# Designing a minibinder against ParM

The target is the chromosome segregation protein ParM from Alteromonadales.

Target sequence: MRISKTQKDVLLVLYHILSKGVLRPIPSADLLAMINSSRDKALAASNFRVSCHTLADNGLIQLTRGSGLQLQWQLTQEGIKMTTPLYAAWINPLKT

Starting binder: DDDDDDDDDDDDDAPLTDESLRRYMRAFERFIRRQLRRVAANGGGSEDVAISILLIMAFGDWIMIKIMKKRLKSQ

In silico complex, binder last:
């Protein structure tokens, strides 16, 4: 399965947050803020939303409506399986 | 067409500058304030506080990883 750069960033951030012990769905605003925190060109909210819905359509993340004003996202089991090698590769340069 | 290669990310290829570091720190400050406002709005429950702390730590760690990767590419 091909994964766009934006989709990869969504998966990596969600995996990172999960690895730190956050077991709740993540509001879209928090997810986008983390993605954009290290970007020179901020990802447009519309492109971000399209990418999240595409990942959800492919079963890699799931949408949850919380008590807040925003949609929330979390990795599915399939999403975790796909992202594990991506995250390992993403972090690997730091191990040397 | 394929997406970008992992070693050719736009966000990873940008050089690490003083302005980049200021931008990361301001983004982190805004994120912390958002978490604290959310906790206050939700009544300050202990579980909400704990999750907010973990999210703040995750954000800081994310930024540190990006900084380290940029330093490695600039060597």

All structures and effects on binding described here come from computational prediction, not measurement.

## Contacts around the target's Arg24, Asp30 and Asp40

The first mutant combines R38G, D48L and L55I. Binder Arg38 and Asp48 form salt bridges with target Asp30 and Arg24, respectively, and binder Leu55 rests on target Ile17 and Val22. The combination appears highly detrimental to predicted binding. No reliable bound arrangement emerges, perhaps because neither glycine nor leucine can pair with a charge.

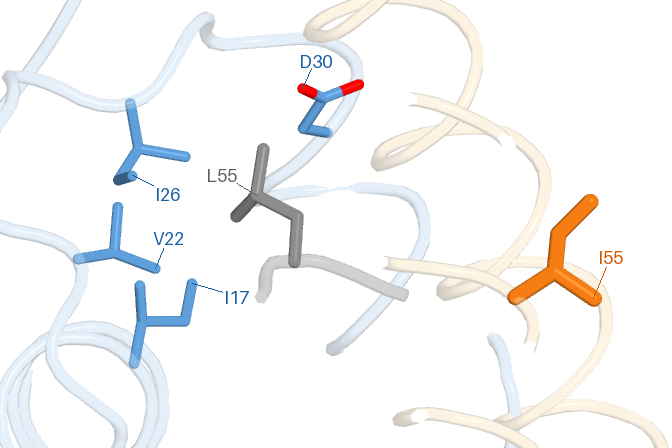
L55I, overlaid on the parent's pose near target Ile17, Val22, Ile26 and Asp30, with the old side chain gray, the new orange and the target blue. Only one of the repeated predictions is pictured each time, with dashes for its possible hydrogen bonds; the description keeps to bonds found in a majority of the models.

Next come R23K, Q35R and K69M. Binder Arg23 pairs with target Asp40, Gln35 hydrogen-bonds to target Asp30, and Lys69 touches target Trp90, bonding to its backbone. Checked in silico, this looks like a wash. Lys23 bonds to the Asp40 backbone, Arg35 pairs with Asp30, and Met69 lies against Trp90 and Leu94, so the new contacts may simply replace the old.

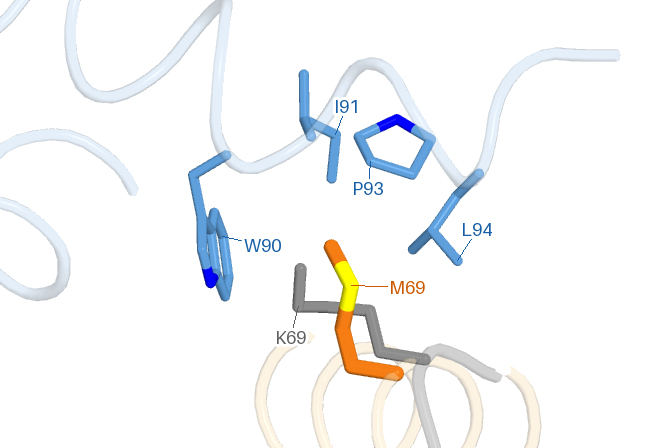
K69M beside target Trp90, Ile91, Pro93 and Leu94.

D1G, R23Q and E47Q alter binder Asp1, which has no lasting contact, and Arg23 and Glu47, which pair with target Asp40 and Arg24. Against ParM, the set has essentially no predicted effect. Gln23 bonds to the backbone of target Arg39, while Gly1 and Gln47 sit free. These salt bridges seem dispensable.

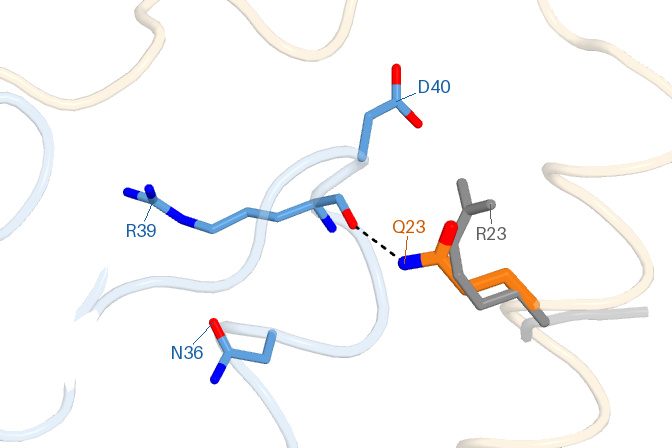
R23Q near target Asn36, Arg39 and Asp40.

## The target's Val22 loop and C-terminal helix

In D7G, Y24M and I51F, binder Asp7 starts without a steady partner, Tyr24 lies on target Ser37 and Ser38, and Ile51 touches target Arg24. Predicted affinity improves over the parent. Gly7 stays free, Met24 keeps Ser38, and Phe51 spreads across target Val22, Arg24 and Ile26. The broader ring plausibly covers this partly hydrophobic loop better, although no change is tested alone. This mutant becomes the parent.

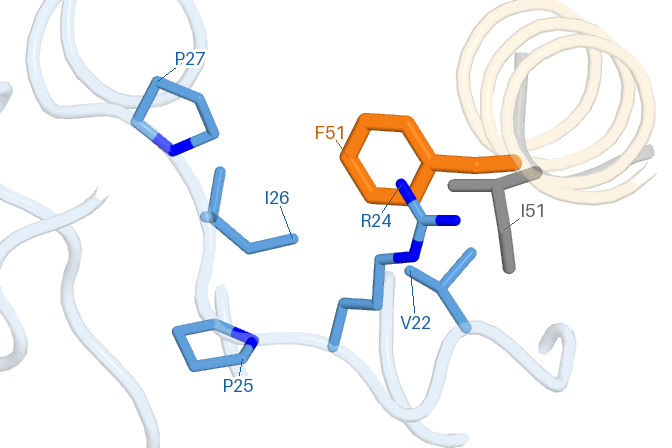
I51F beside target Val22, Arg24 and Ile26.

D9F, L54F and K69F replace binder Asp9, which grazes target Lys5; Leu54, on target Val22; and Lys69, on target Trp90 and Leu94. The changes appear inconsequential for predicted binding. Phe69 adds target Pro93 but gives up the backbone bond to Trp90, Phe54 only skims the Val22 loop, and Phe9 finds no partner. Extra aromatic bulk seems to offer little here.

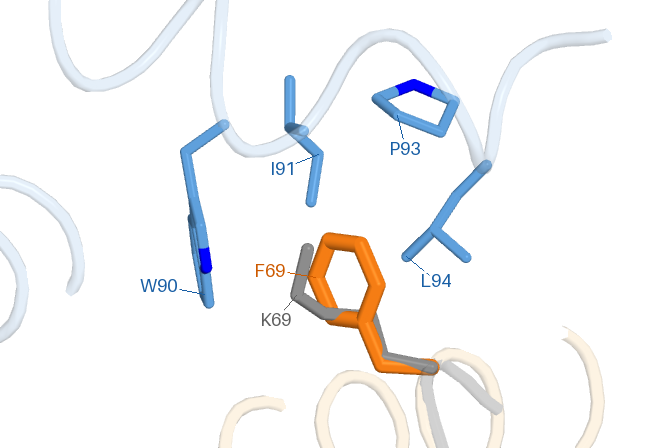
K69F beside target Trp90, Pro93 and Leu94.

The next mutant carries L55Y, A58L and L72G. Binder Leu55 now touches target Ile17 and Asp30, Ala58 sits against target Ile17 and Lys20, and Leu72 meets target Leu94. In silico, this looks like a major downgrade. Tyr55 shifts to target Pro27, Leu58 adds target Val22, and Gly72 loses contact. Binder Phe51 also loses Val22 and Ile26, suggesting that the larger side chains crowd it out.

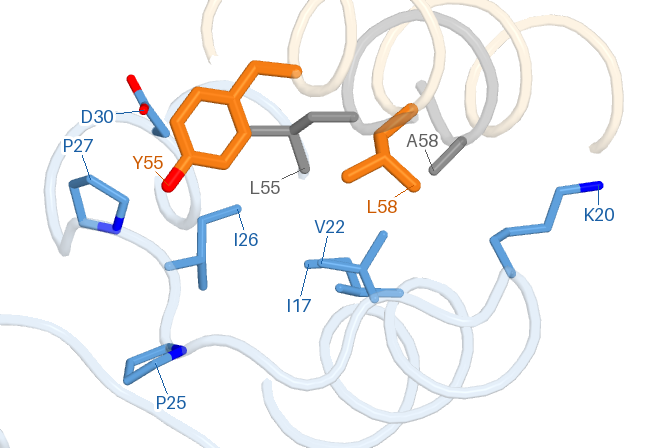
A58L and L55Y near target Ile17, Lys20, Val22 and Pro27.

M24Y, F51L and L72K change binder Met24, on target Ser38; Phe51, on the target's Val22 loop; and Leu72, on target Leu94. The prediction for this set is strongly unfavorable. Tyr24 keeps Ser38 and Lys72 bonds to the backbone of target Pro93, but Leu51 only brushes Val22, and binder Asp48 loses its salt bridge to target Arg24. Reduced loop coverage is a likely contributor.

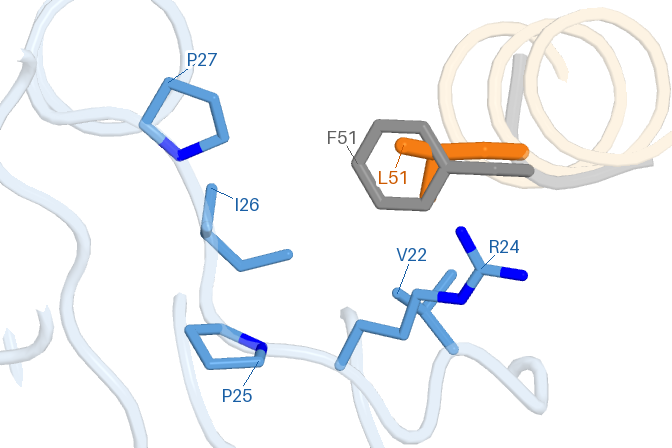
F51L beside target Val22, Arg24 and Ile26.

D3E, E47R and A58G involve binder Asp3, which is free; Glu47, whose backbone now bonds to target Arg24; and Ala58, which touches target Ile17 and Lys20 and bonds through its backbone to His16. Predicted affinity is retained. Glu3 stays free, and Gly58 gives up the packing, but both backbone bonds survive, probably because they need no particular side chain.

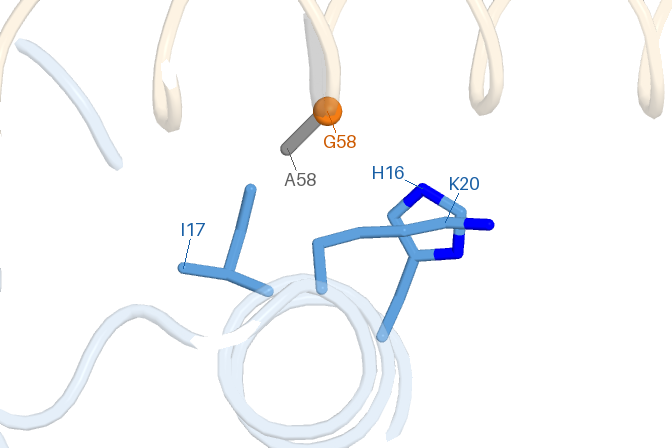
A58G near target His16, Ile17 and Lys20.

## The binder's acidic tail and neighboring helices

D8A, A14Q and S46P replace binder Asp8, against target Lys5; Ala14, grazing target Asp40; and Ser46, which has no steady partner. The combination appears beneficial to predicted binding. Ala8 and Pro46 make no lasting contact, but Gln14 lies against Asp40, binder Asp10 packs against Lys5, and binder Asp11 hydrogen-bonds to target Ser38. The tail may be better seated, and proline may suit its helix's start. This mutant becomes the parent.

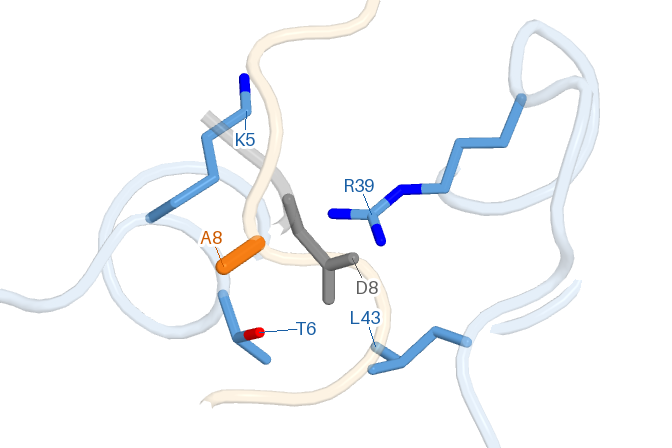
D8A near target Lys5, Thr6, Arg39 and Leu43.

Consider F31A, K66E and M68F. Binder Phe31 covers target Asp30 and Ala33, Lys66 touches target Ser38 and Trp90 near the like-charged Lys5, and Met68 meets target Leu94. Checked computationally, this looks like a downgrade. Glu66 gains a hydrogen bond to Trp90, but Ala31 and Phe68 lose contact, and binder Asp12 replaces Asp10 and Asp11 as the partner of Lys5. Lost packing may outweigh the relief of repulsion.

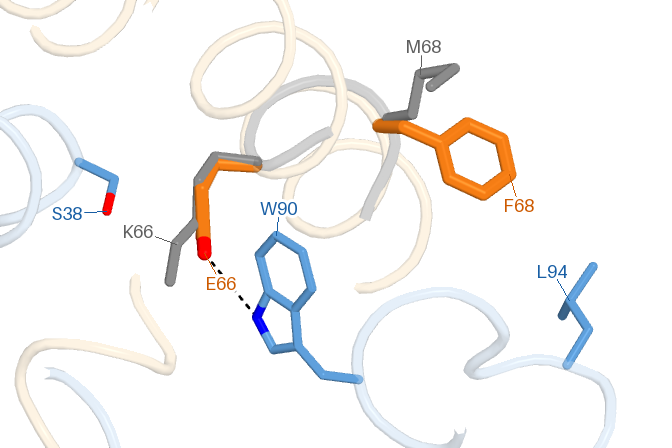
K66E and M68F near target Ser38, Trp90 and Leu94.

D5A, D6A and R34M alter the binder's unengaged Asp5 and Asp6, along with Arg34, which touches target Ala29 and pairs with Asp30. No real effect on ParM binding is predicted. The alanines stay free, and Met34 rests on Ala29 and Asp30. Binder Arg38 still pairs with Asp30, which may make the lost charge redundant.

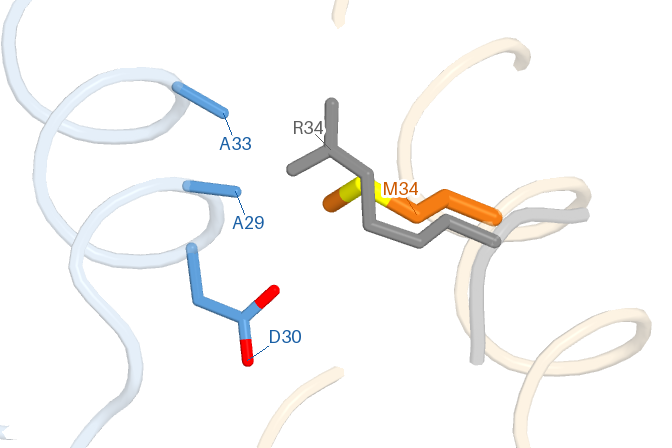
R34M beside target Ala29, Asp30 and Ala33.

With A8K, A27E and Q35N, the binder residues replaced are the free Ala8; Ala27, on target Ser37; and Gln35, bonded to target Asp30. Predicted affinity falls below the parent's. Glu27 keeps Ser37, but the shorter Asn35 hardly reaches Asp30. Lys8 finds no partner and may unsettle the acidic tail, since binder Asp11 loses its bonds to target Lys5 and Ser38.

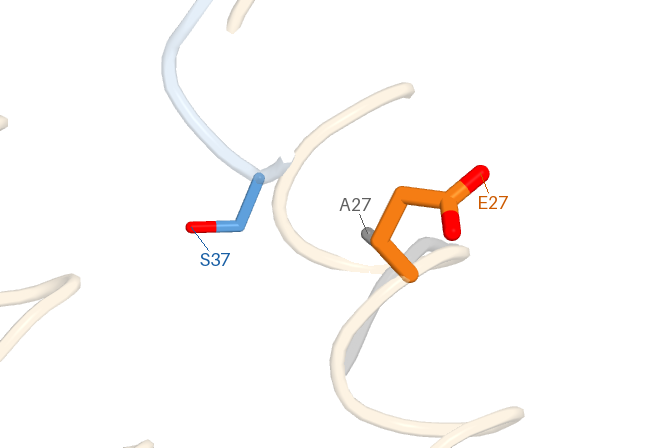
A27E beside target Ser37.

A8D, R23Q and Q35H revisit binder Ala8, which is free; Arg23, paired with target Asp40; and Gln35, bonded to target Asp30. The changes appear detrimental to predicted binding. Asp8 stays free, His35 keeps the hydrogen bond, and Gln23 again bonds to the backbone of target Arg39. R23Q was tolerated in an earlier combination, so looser tail packing at target Lys5 and Ser38 may matter more, though the cause is uncertain.

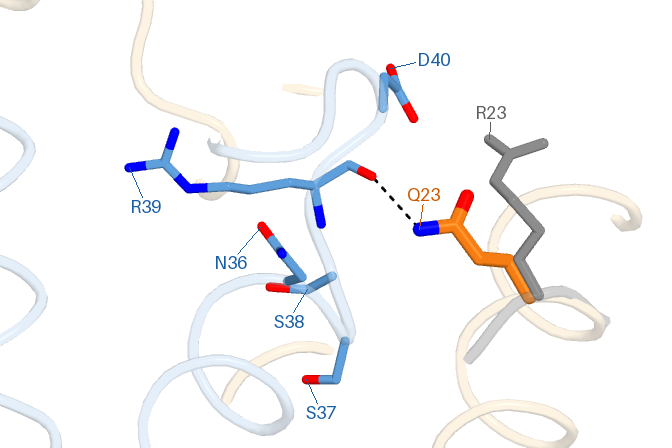
R23Q near target Ser38, Arg39 and Asp40.

## The central surface and its edges

R34V, A58L and W62T change binder Arg34, paired with target Asp30; Ala58, against target Ile17 and Lys20; and Trp62, which contacts target Leu12, Val13, His16, Met34 and Trp90 and bonds to the Met34 backbone. In silico, this looks like a severe downgrade. Val34 loses contact, Leu58 presses on His16 too, and Thr62 offers only a hydrogen bond to target Ser37. Threonine probably cannot fill the space left by the indole ring, though Leu58 may also contribute.

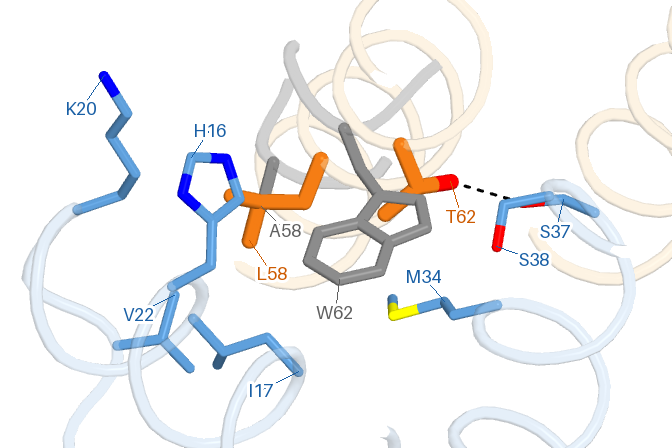
W62T and A58L near target His16, Ile17, Met34 and Ser37.

D6L, D10L and M24Q replace binder Asp6, which is free; Asp10, paired with target Lys5; and Met24, on target Ser38. The predicted effect is unfavorable. Neither leucine engages, Gln24 only grazes target Ser37 and Ser38, and binder Asp11 loses Lys5 and Ser38. Removing the charge at position 10 may loosen this stretch of tail.

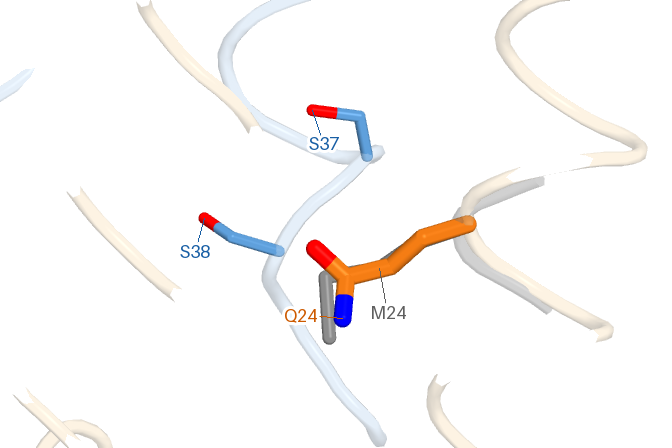
M24Q beside target Ser37 and Ser38.

D5P, L55R and K66S alter binder Asp5, which is free; Leu55, on target Ile17 and Asp30; and Lys66, on target Ser38 and Trp90. Predicted affinity is diminished. Pro5 stays free, Arg55 merely skims Asp30 and the target's Val22 loop, and Ser66 scarcely reaches its partners. The tail's salt bridges to target Lys5 also vanish. The replacements at 55 and 66 probably supply too little nonpolar contact.

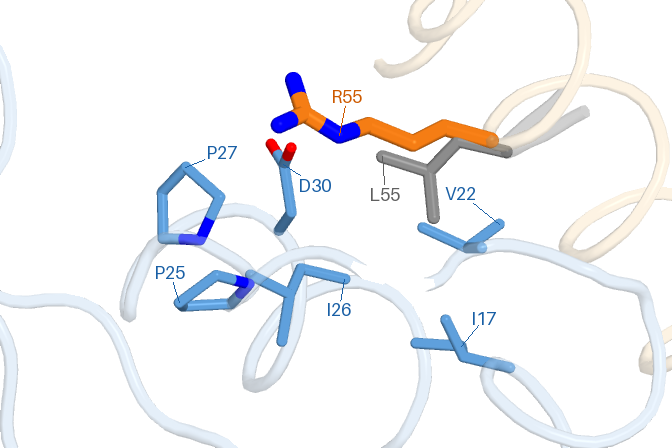
L55R near target Ile17, Val22, Pro27 and Asp30.

## What the ParM surface favors

The best design carries D7G, D8A, A14Q, Y24M, S46P and I51F, and is predicted to bind far better than the starting binder, with a confidently modelled interface.

Final binder: DDDDDDGADDDDDQPLTDESLRRMMRAFERFIRRQLRRVAANGGGPEDVAFSILLIMAFGDWIMIKIMKKRLKSQ

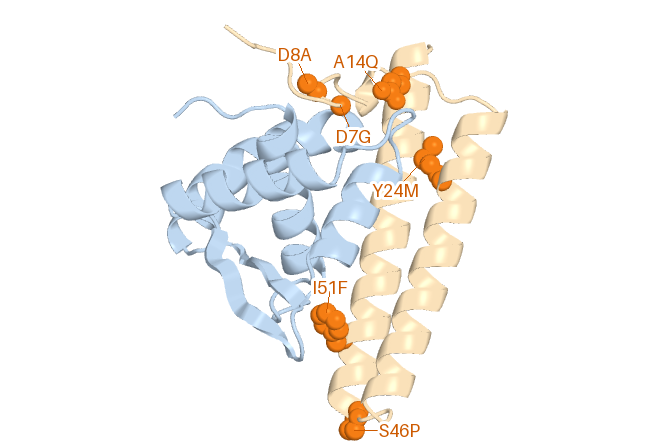
The final complex, with the target pale blue, the binder pale orange and the changed side chains as orange spheres.

Because the changes came in groups, preferences at single positions are inferences. The predictions favor a hydrophobic core on the binder: Trp62 between target His16, Met34 and Trp90, Phe51 across the target's Val22 loop, Leu55 on target Ile17, and a small residue at 58. Binder Met24, Phe31, Met68 and Leu72 add nonpolar contact around it.

At the rim, the favored design pairs binder Arg38 with target Asp30, binder Asp48 with target Arg24, and binder Asp10 and Asp11 with target Lys5. Binder positions 23, 34, 47 and 69 tolerate some substitution.

The predictions argue against shrinking binder Phe51 or Trp62, enlarging Ala58, replacing Leu55, placing a charge at position 8, or stripping the charges from Arg38 and Asp48 together.